# Mutating a nanobody against acyl carrier protein

The target is acyl carrier protein from Rhizobiaceae.

Target sequence: MTTDTLKTEIIRHIAEYSDANADDITGSSMVDDLGIHSLELAELVMELEEKYDIEIETDSVESWNSLKTVDDIVAAVRAMLTAKAM

Starting nanobody sequence: QVQLVESGGGVVQTGDSLMLSCTVSGHTSSSDNYGWFRQTPRKQREFVAAIMQKIGITIYGNSVKGRFTVSRDNAKNMVYLRMNSLKPEDTAVYFCAVLKNPYEEVVDEENYDYWGQGTQVTVSS

Structure prediction before any mutation:
């Protein structure tokens, strides 16, 4: 499958926090380059947690800064969804 | 090649805490992910916990969430599993493993490239 439905949905949500067109956002896009900084990132994460009914846990409070690319966010959400379904 | 050696297993009582250690050596990368799995003789190997090193995200199986904590010490090349409120059903051989491809799912044992030999944890009632 060449299209990732979860990734596509997450990109749509990310586009709401950025001036970038959703069609121009890729997995390698830097969250910071999209204008999503610590406050907006926290809001985005909470929105995704609510949408997917997940809790994204980290090993430290500074770990949100480690979500640098769109793929990082997608990987976090996918990991939590897979663990939840177990 | 990566070598992993678990330690810290033993016999404990229901309600006790125990910390497992995993010593990691060899050709490691900052994008490697680490997982803990457990095995009883009659069941498939069960996902316990993982840490996605690059992004610091921790993932827990439903049966251990809230009781177990996975962490990493990069300076010592160590991965830890802190197990609190242990129950008899936590009795198993615990394995530490490394997942080299950071985009593979950490809950699927098939994705892990190198495995430790395991350490036994026995929880008495």
């Amino acid at each position: 499958m060449t299209t990732d439905t979860l990734k596509t949905e997450i990109i749509r949500h990310i586009a709401e926090y950025s001036d970038a067109n959703a069609d121009d956002i890729t997995g390698s896009s830097m969250v910071d380059d999209l204008g999503i900084h610590s406050l907006e990132l926290a809001e985005l994460v909470m929105e995704l947690e609510e949408k997917y009914d997940i809790e994204i846990e980290t090993d430290s409070v500074e770990s949100w800064n480690s979500l640098k690319t769109v793929d990082d966010i997608v990987a976090a959400v996918r990991a939590m969804l897979t663990a939840k379904a177990m | 090649q990566v070598q992993l050696v678990e330690s810290g297993g033993g016999v404990v009582q229901t309600g006790d805490s125990l910390m497992l250690s995993c010593t990691v050596s060899g050709h490691t990368s900052s994008s490697d992910n680490y997982g803990w799995f457990r095995q009883t003789p009659r069941k498939q190997r069960e996902f316990v916990a993982a840490i996605m090193q690059k992004i610091g995200i921790t993932i827990y199986g439903n049966s251990v969430k809230g009781r177990f904590t996975v962490s990493r010490d990069n300076a010592k090349n160590m991965v830890y599993l802190r197990m609190n409120s242990l129950k008899p059903e936590d009795t198993a051989v615990y394995f530490c493993a490394v997942l080299k491809n950071p985009y593979e799912e950490v809950v699927d044992e098939e994705n892990y490239d190198y495995w430790g030999q395991g350490t036994q944890v026995t929880v008495s009632s």

Every structure here is predicted, and every verdict on binding is computed from those structures rather than measured.

## 1. V107T

The V107T mutation, in the binder's CDR3 loop (numbered sequentially along the chain), seems to do nothing for predicted binding. Valine rests against target T82 and M86, and threonine keeps both while adding target A83. The two side chains have nearly the same shape, so the site appears to accept a hydroxyl in place of a methyl. The starting design remains the current lead.

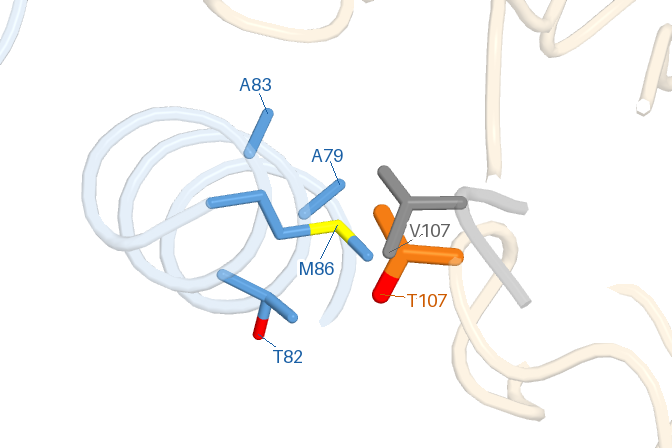
V107T beside target A79, T82, A83 and M86, with the old side chain in gray, the new one in orange and target residues in blue. In every panel, a dashed line is a polar contact in that particular model; the text counts only contacts that most of the models share.

## 2. V107D

The binder carrying V107D is predicted to roughly match the current lead. Aspartate still meets target T82 and M86, and binder I59 gains a contact with target A83. Since even a charge is tolerated, position 107 may be partly open to solvent. Valine stays.

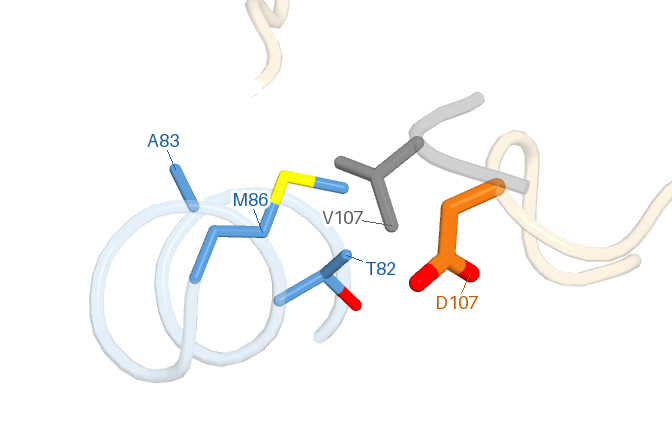
V107D beside target T82, A83 and M86.

## 3. I59V

The modeled complex suggests that I59V, in CDR2, greatly tightens binding. Both isoleucine and valine lie against A79, in a target helix, so the contacts alone do not explain the gain. Valine is one carbon smaller, and may let the binder settle more comfortably against the helix. This design becomes the current lead.

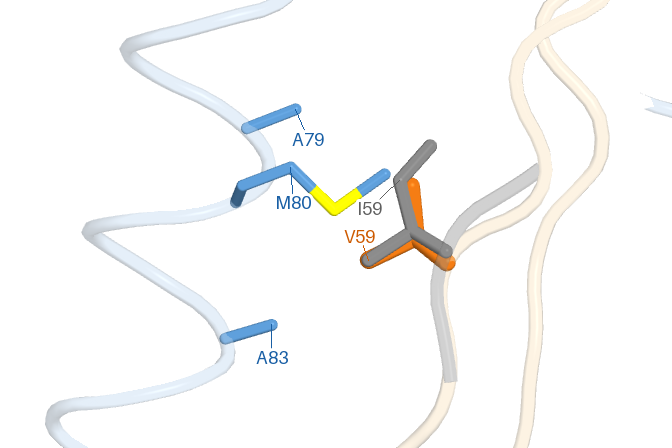
I59V facing target A79, M80 and A83.

## 4. V59D

The V59D mutation seems to hurt predicted binding badly. Valine sits against target A79, but the aspartate variant cannot be placed reliably on the target, leaving no new contacts to interpret. A likely cause is the cost of stripping water from a carboxylate beside a nonpolar surface that offers it no partner. Valine is kept.

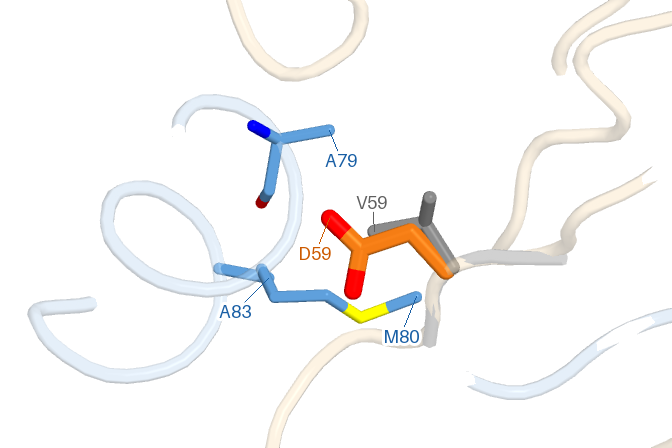
V59D laid onto the earlier design's pose, near target A79, M80 and A83.

## 5. T58H

With T58H in CDR2, the binder is expected to perform about as well as the current lead. The backbone hydrogen bond to target E57 survives, and histidine adds a contact with target D59 while binder I51 loses its own. A bond between two backbones needs no particular side chain, which may explain the tolerance. The mutation is not carried forward.

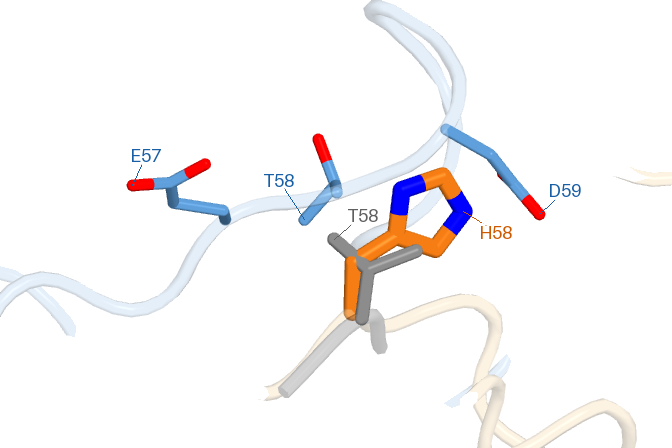
T58H alongside target E57, T58 and D59.

## 6. E105N

The model suggests that E105N, in CDR3, tightens binding. Glutamate lies against target R78 and T82 and hydrogen bonds to T82, whereas asparagine keeps only the hydrogen bond. Elsewhere, binder V59 now reaches target M80 and binder Y103 reaches target D72, while binder I51 leaves target D59.

Glutamate near arginine looks attractive, but the two form no salt bridge in the model. A shorter, neutral side chain may preserve the useful bond while letting its neighbors draw closer. E105N joins I59V in the current lead.

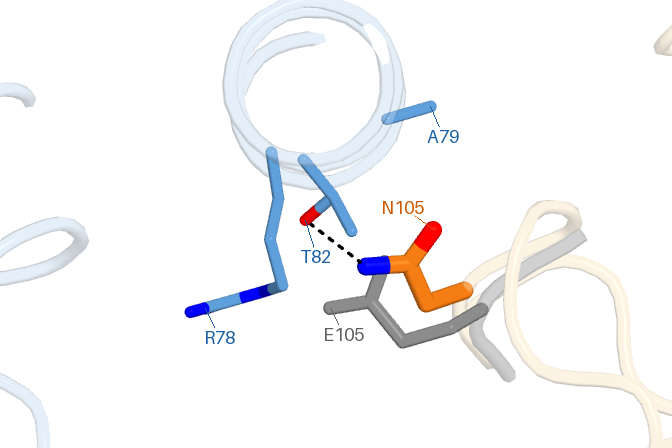
E105N beside target R78, A79 and T82.

## 7. D108L

The D108L mutation, also in CDR3, seems to help predicted binding. Aspartate only grazes target T82, and leucine only grazes T82 and M86, but binder N105 now nestles against T82 as well as bonding to it. Such light contacts explain little; perhaps removing a charge at the rim helps the loop sit better on this acidic target. D108L enters the current lead.

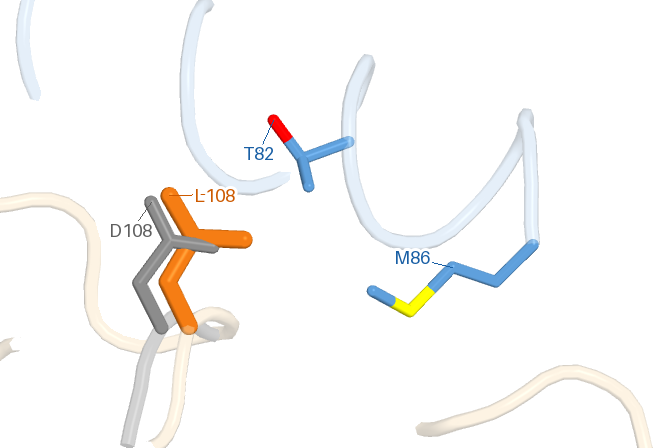
D108L near target T82 and M86.

## 8. Y103L

The binder carrying Y103L in CDR3 comes out about level with the current lead in predicted binding. Tyrosine and leucine both lean on D71, in a target helix, which suggests that neither the aromatic ring nor its hydroxyl is essential. Tyrosine stays.

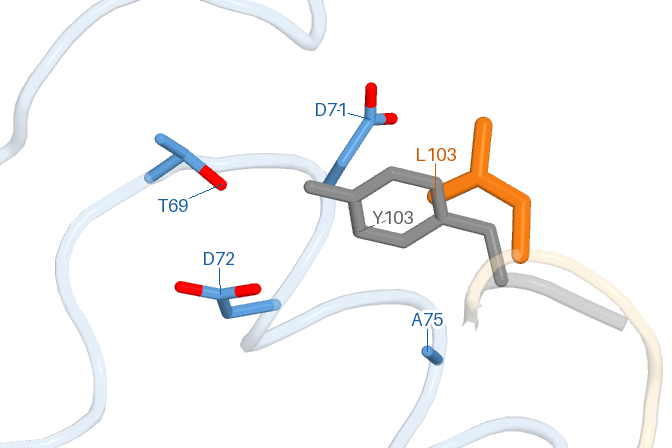
Y103L near target T69, D71, D72 and A75.

## 9. I55V

The modeled complex suggests that I55V, in CDR2, leaves binding essentially unchanged. Isoleucine touches target S66, L67 and D72, and valine gives up only S66. A smaller branched hydrophobe apparently covers enough of this patch. The current lead keeps isoleucine.

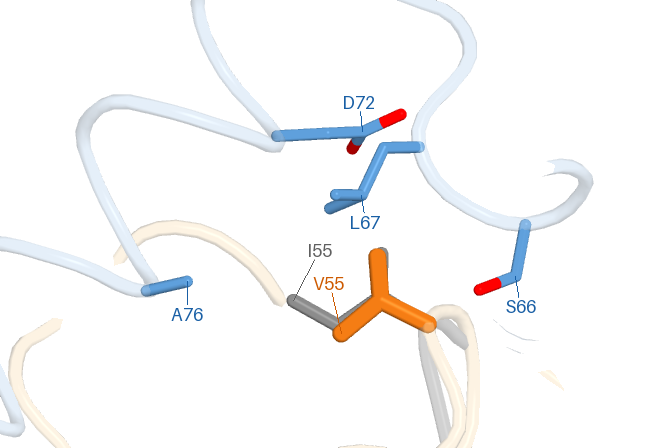
I55V among target S66, L67, D72 and A76.

## 10. G56A

The G56A mutation in CDR2 seems to make little difference to predicted binding. Glycine forms a backbone hydrogen bond with target D59, whereas alanine merely brushes target E57, T58, D59 and S63. The backbone bond from binder T58 to target E57 also disappears. Losing both at no clear cost suggests that this pairing is not the main source of the predicted grip. Glycine is retained.

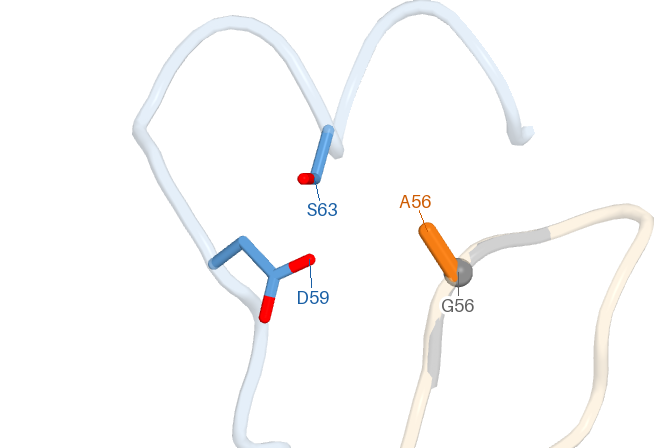
G56A beside target D59 and S63.

## 11. K54H

Carrying K54H in CDR2, the binder is predicted to bind about as well as the current lead. Lysine's salt bridge with target D72 becomes a hydrogen bond from histidine, and the backbone of binder G56 gains a hydrogen bond to target S63. These polar contacts may make up for the lost charge pair. Lysine stays.

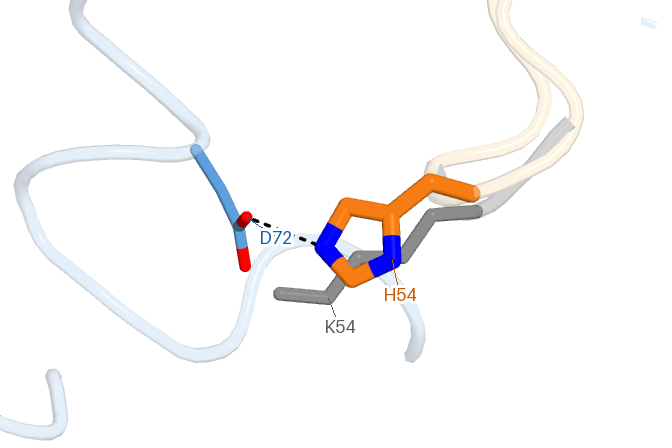
K54H opposite target D72.

## 12. N105W

The model suggests that N105W loosens binding sharply. Asparagine's hydrogen bond to target T82 is lost, and tryptophan lies against target R78 and T82. Binder V59 loses target M80 and binder V107 loses target A79, although binder I57 and T58 pick up target A76 and D59, respectively. The bulky ring probably disturbs the fit along the helix, on top of removing a polar bond. The mutation is dropped.

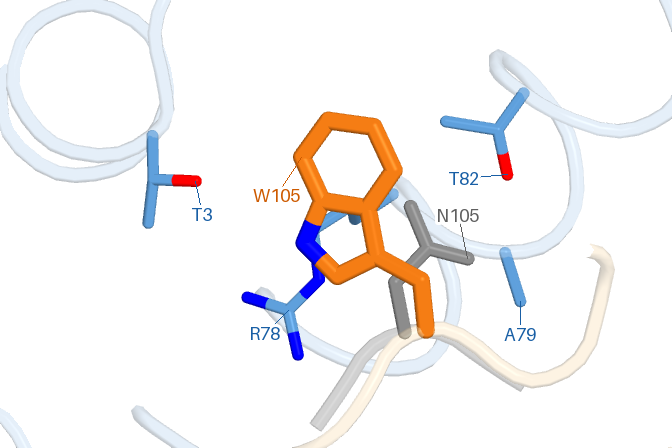
N105W near target T3, R78, A79 and T82.

## 13. N105L

The N105L mutation seems to hurt predicted binding. Leucine touches target R78 and T82 but cannot make asparagine's hydrogen bond, and binder V107 again loses target A79. Glutamate, tryptophan and leucine all reach R78, and all fare worse than asparagine, even though glutamate bonds to T82. The position therefore appears to favor a side chain that is both compact and polar, and asparagine is kept.

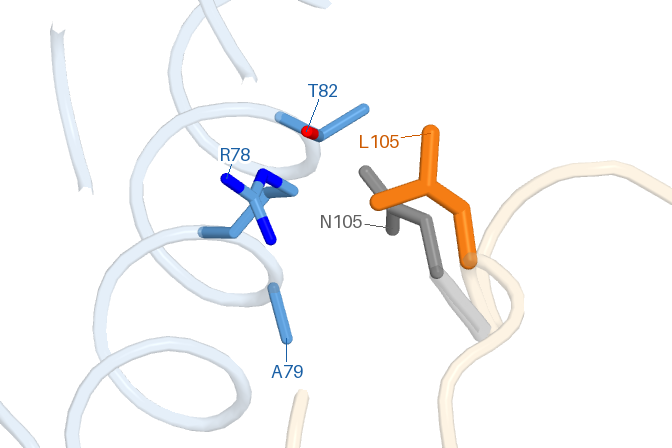
N105L beside target R78, A79 and T82.

## 14. V59M

The binder carrying V59M is predicted to underperform the current lead. Methionine meets target A79 and M80 just as valine does, but the packing of binder N105 shifts from target T82 to A79. Together with isoleucine and aspartate, this suggests a site that needs a nonpolar group and has little room for one larger than valine. The current lead is unchanged.

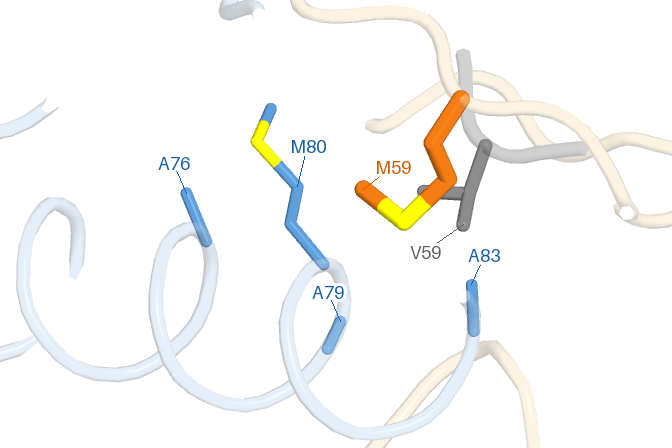
V59M facing target A76, A79, M80 and A83.

## 15. I55T

The modeled complex suggests that I55T greatly loosens binding. Isoleucine sits on target S66, L67 and D72, but threonine turns up at target A42 and M46, a different patch. Binder M52, I57 and V59 also lose target A75, I56 and M80, respectively. Because the similarly shaped valine is tolerated, polarity is a likelier cause than size. Isoleucine is retained.

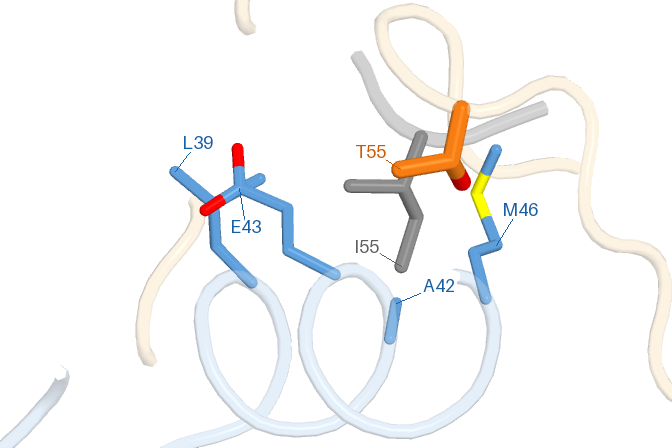
I55T with the old binder laid onto the new pose, near target L39, A42, E43 and M46.

## 16. V107I

The V107I mutation seems to hurt predicted binding severely. Both residues contact target A79, T82, A83 and M86, so the contacts offer no explanation. Crowding by the extra carbon is plausible and fits the tolerance of compact threonine and aspartate, though those mutations are made on the starting design. Valine stays.

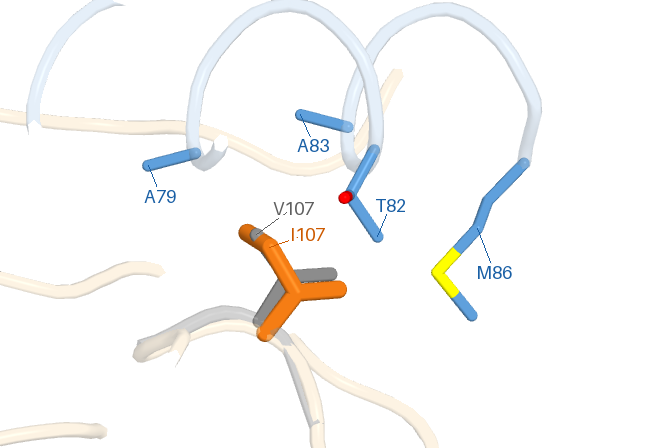
V107I beside target A79, T82, A83 and M86.

## 17. I57K

With I57K in CDR2, the binder is expected to fall far behind the current lead. Isoleucine makes a nonpolar contact with target I56. In the lysine variant the binder docks differently, with lysine hydrogen bonding to the backbone and side chain of target T58, lying against target T58 and W64, and forming a salt bridge with target D59. These bonds look appealing, but they apparently cannot replace the original hydrophobic fit. The mutation is dropped.

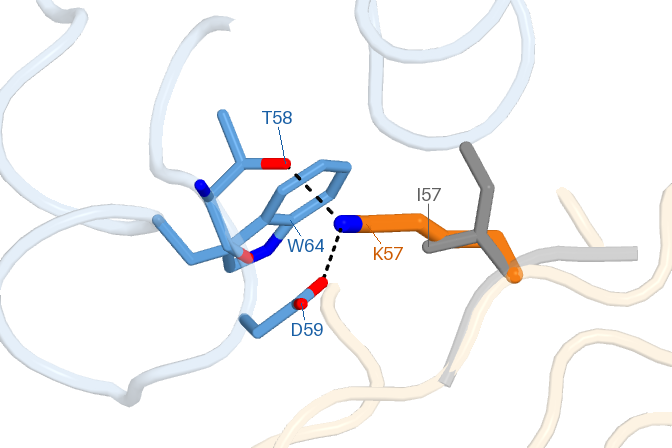
I57K with the old binder laid onto the new pose, near target T58, D59 and W64.

## 18. T58A

The model suggests that T58A does not appreciably change binding. Threonine's backbone bond to target E57 is lost, alanine only skims target M80, and the backbone bond between binder G56 and target D59 goes too. As in step 10, the pairing appears dispensable, though the contacts do not show what compensates. Threonine is kept.

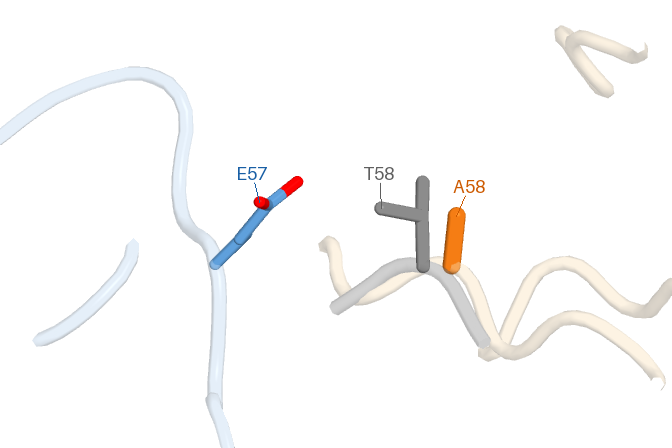
T58A with target E57.

## The resulting design

The best design overall is the one from step 7, carrying I59V, E105N and D108L. It is predicted to bind far better than the starting nanobody, and its interface is modeled with confidence.

Final sequence: QVQLVESGGGVVQTGDSLMLSCTVSGHTSSSDNYGWFRQTPRKQREFVAAIMQKIGITVYGNSVKGRFTVSRDNAKNMVYLRMNSLKPEDTAVYFCAVLKNPYENVVLEENYDYWGQGTQVTVSS

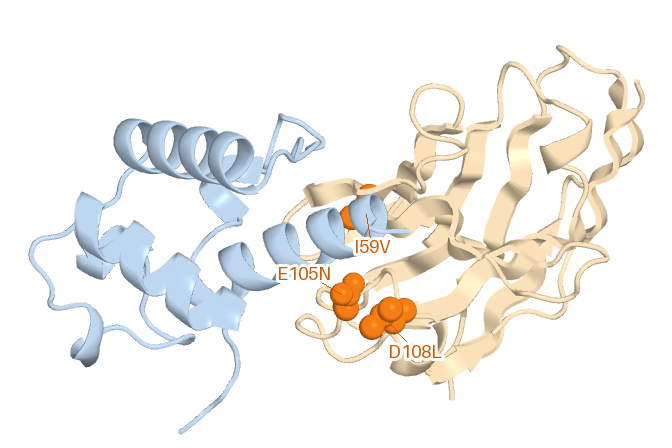
The whole final complex, with the target in pale blue, the binder in pale orange and the side chains changed by I59V, E105N and D108L as orange spheres.

## What this target wants from a binder

The predictions favor compact side chains against the target stretch from A79 to M86. Binder position 59 does best with valine on target A79 and M80, and position 105 with asparagine bonded to target T82. Valine suits position 107, where small polar residues also pass in the starting design. At the rim, leucine is preferred to aspartate at 108.

In CDR2, the predictions favor branched hydrophobes at 55, against target L67 and D72, and at 57, against target I56. Either lysine or histidine at 54 can partner target D72. Binder positions 56, 58 and 103 tolerate the mutations tried, even when backbone bonds to the target loop are lost.

The mutations to avoid are those that add bulk at binder 59, 105 or 107, remove the hydrogen bond at 105, or put a polar or charged group at 55, 57 or 59. New contacts alone are a poor guide, since a variant can gain them and still be predicted to bind far worse.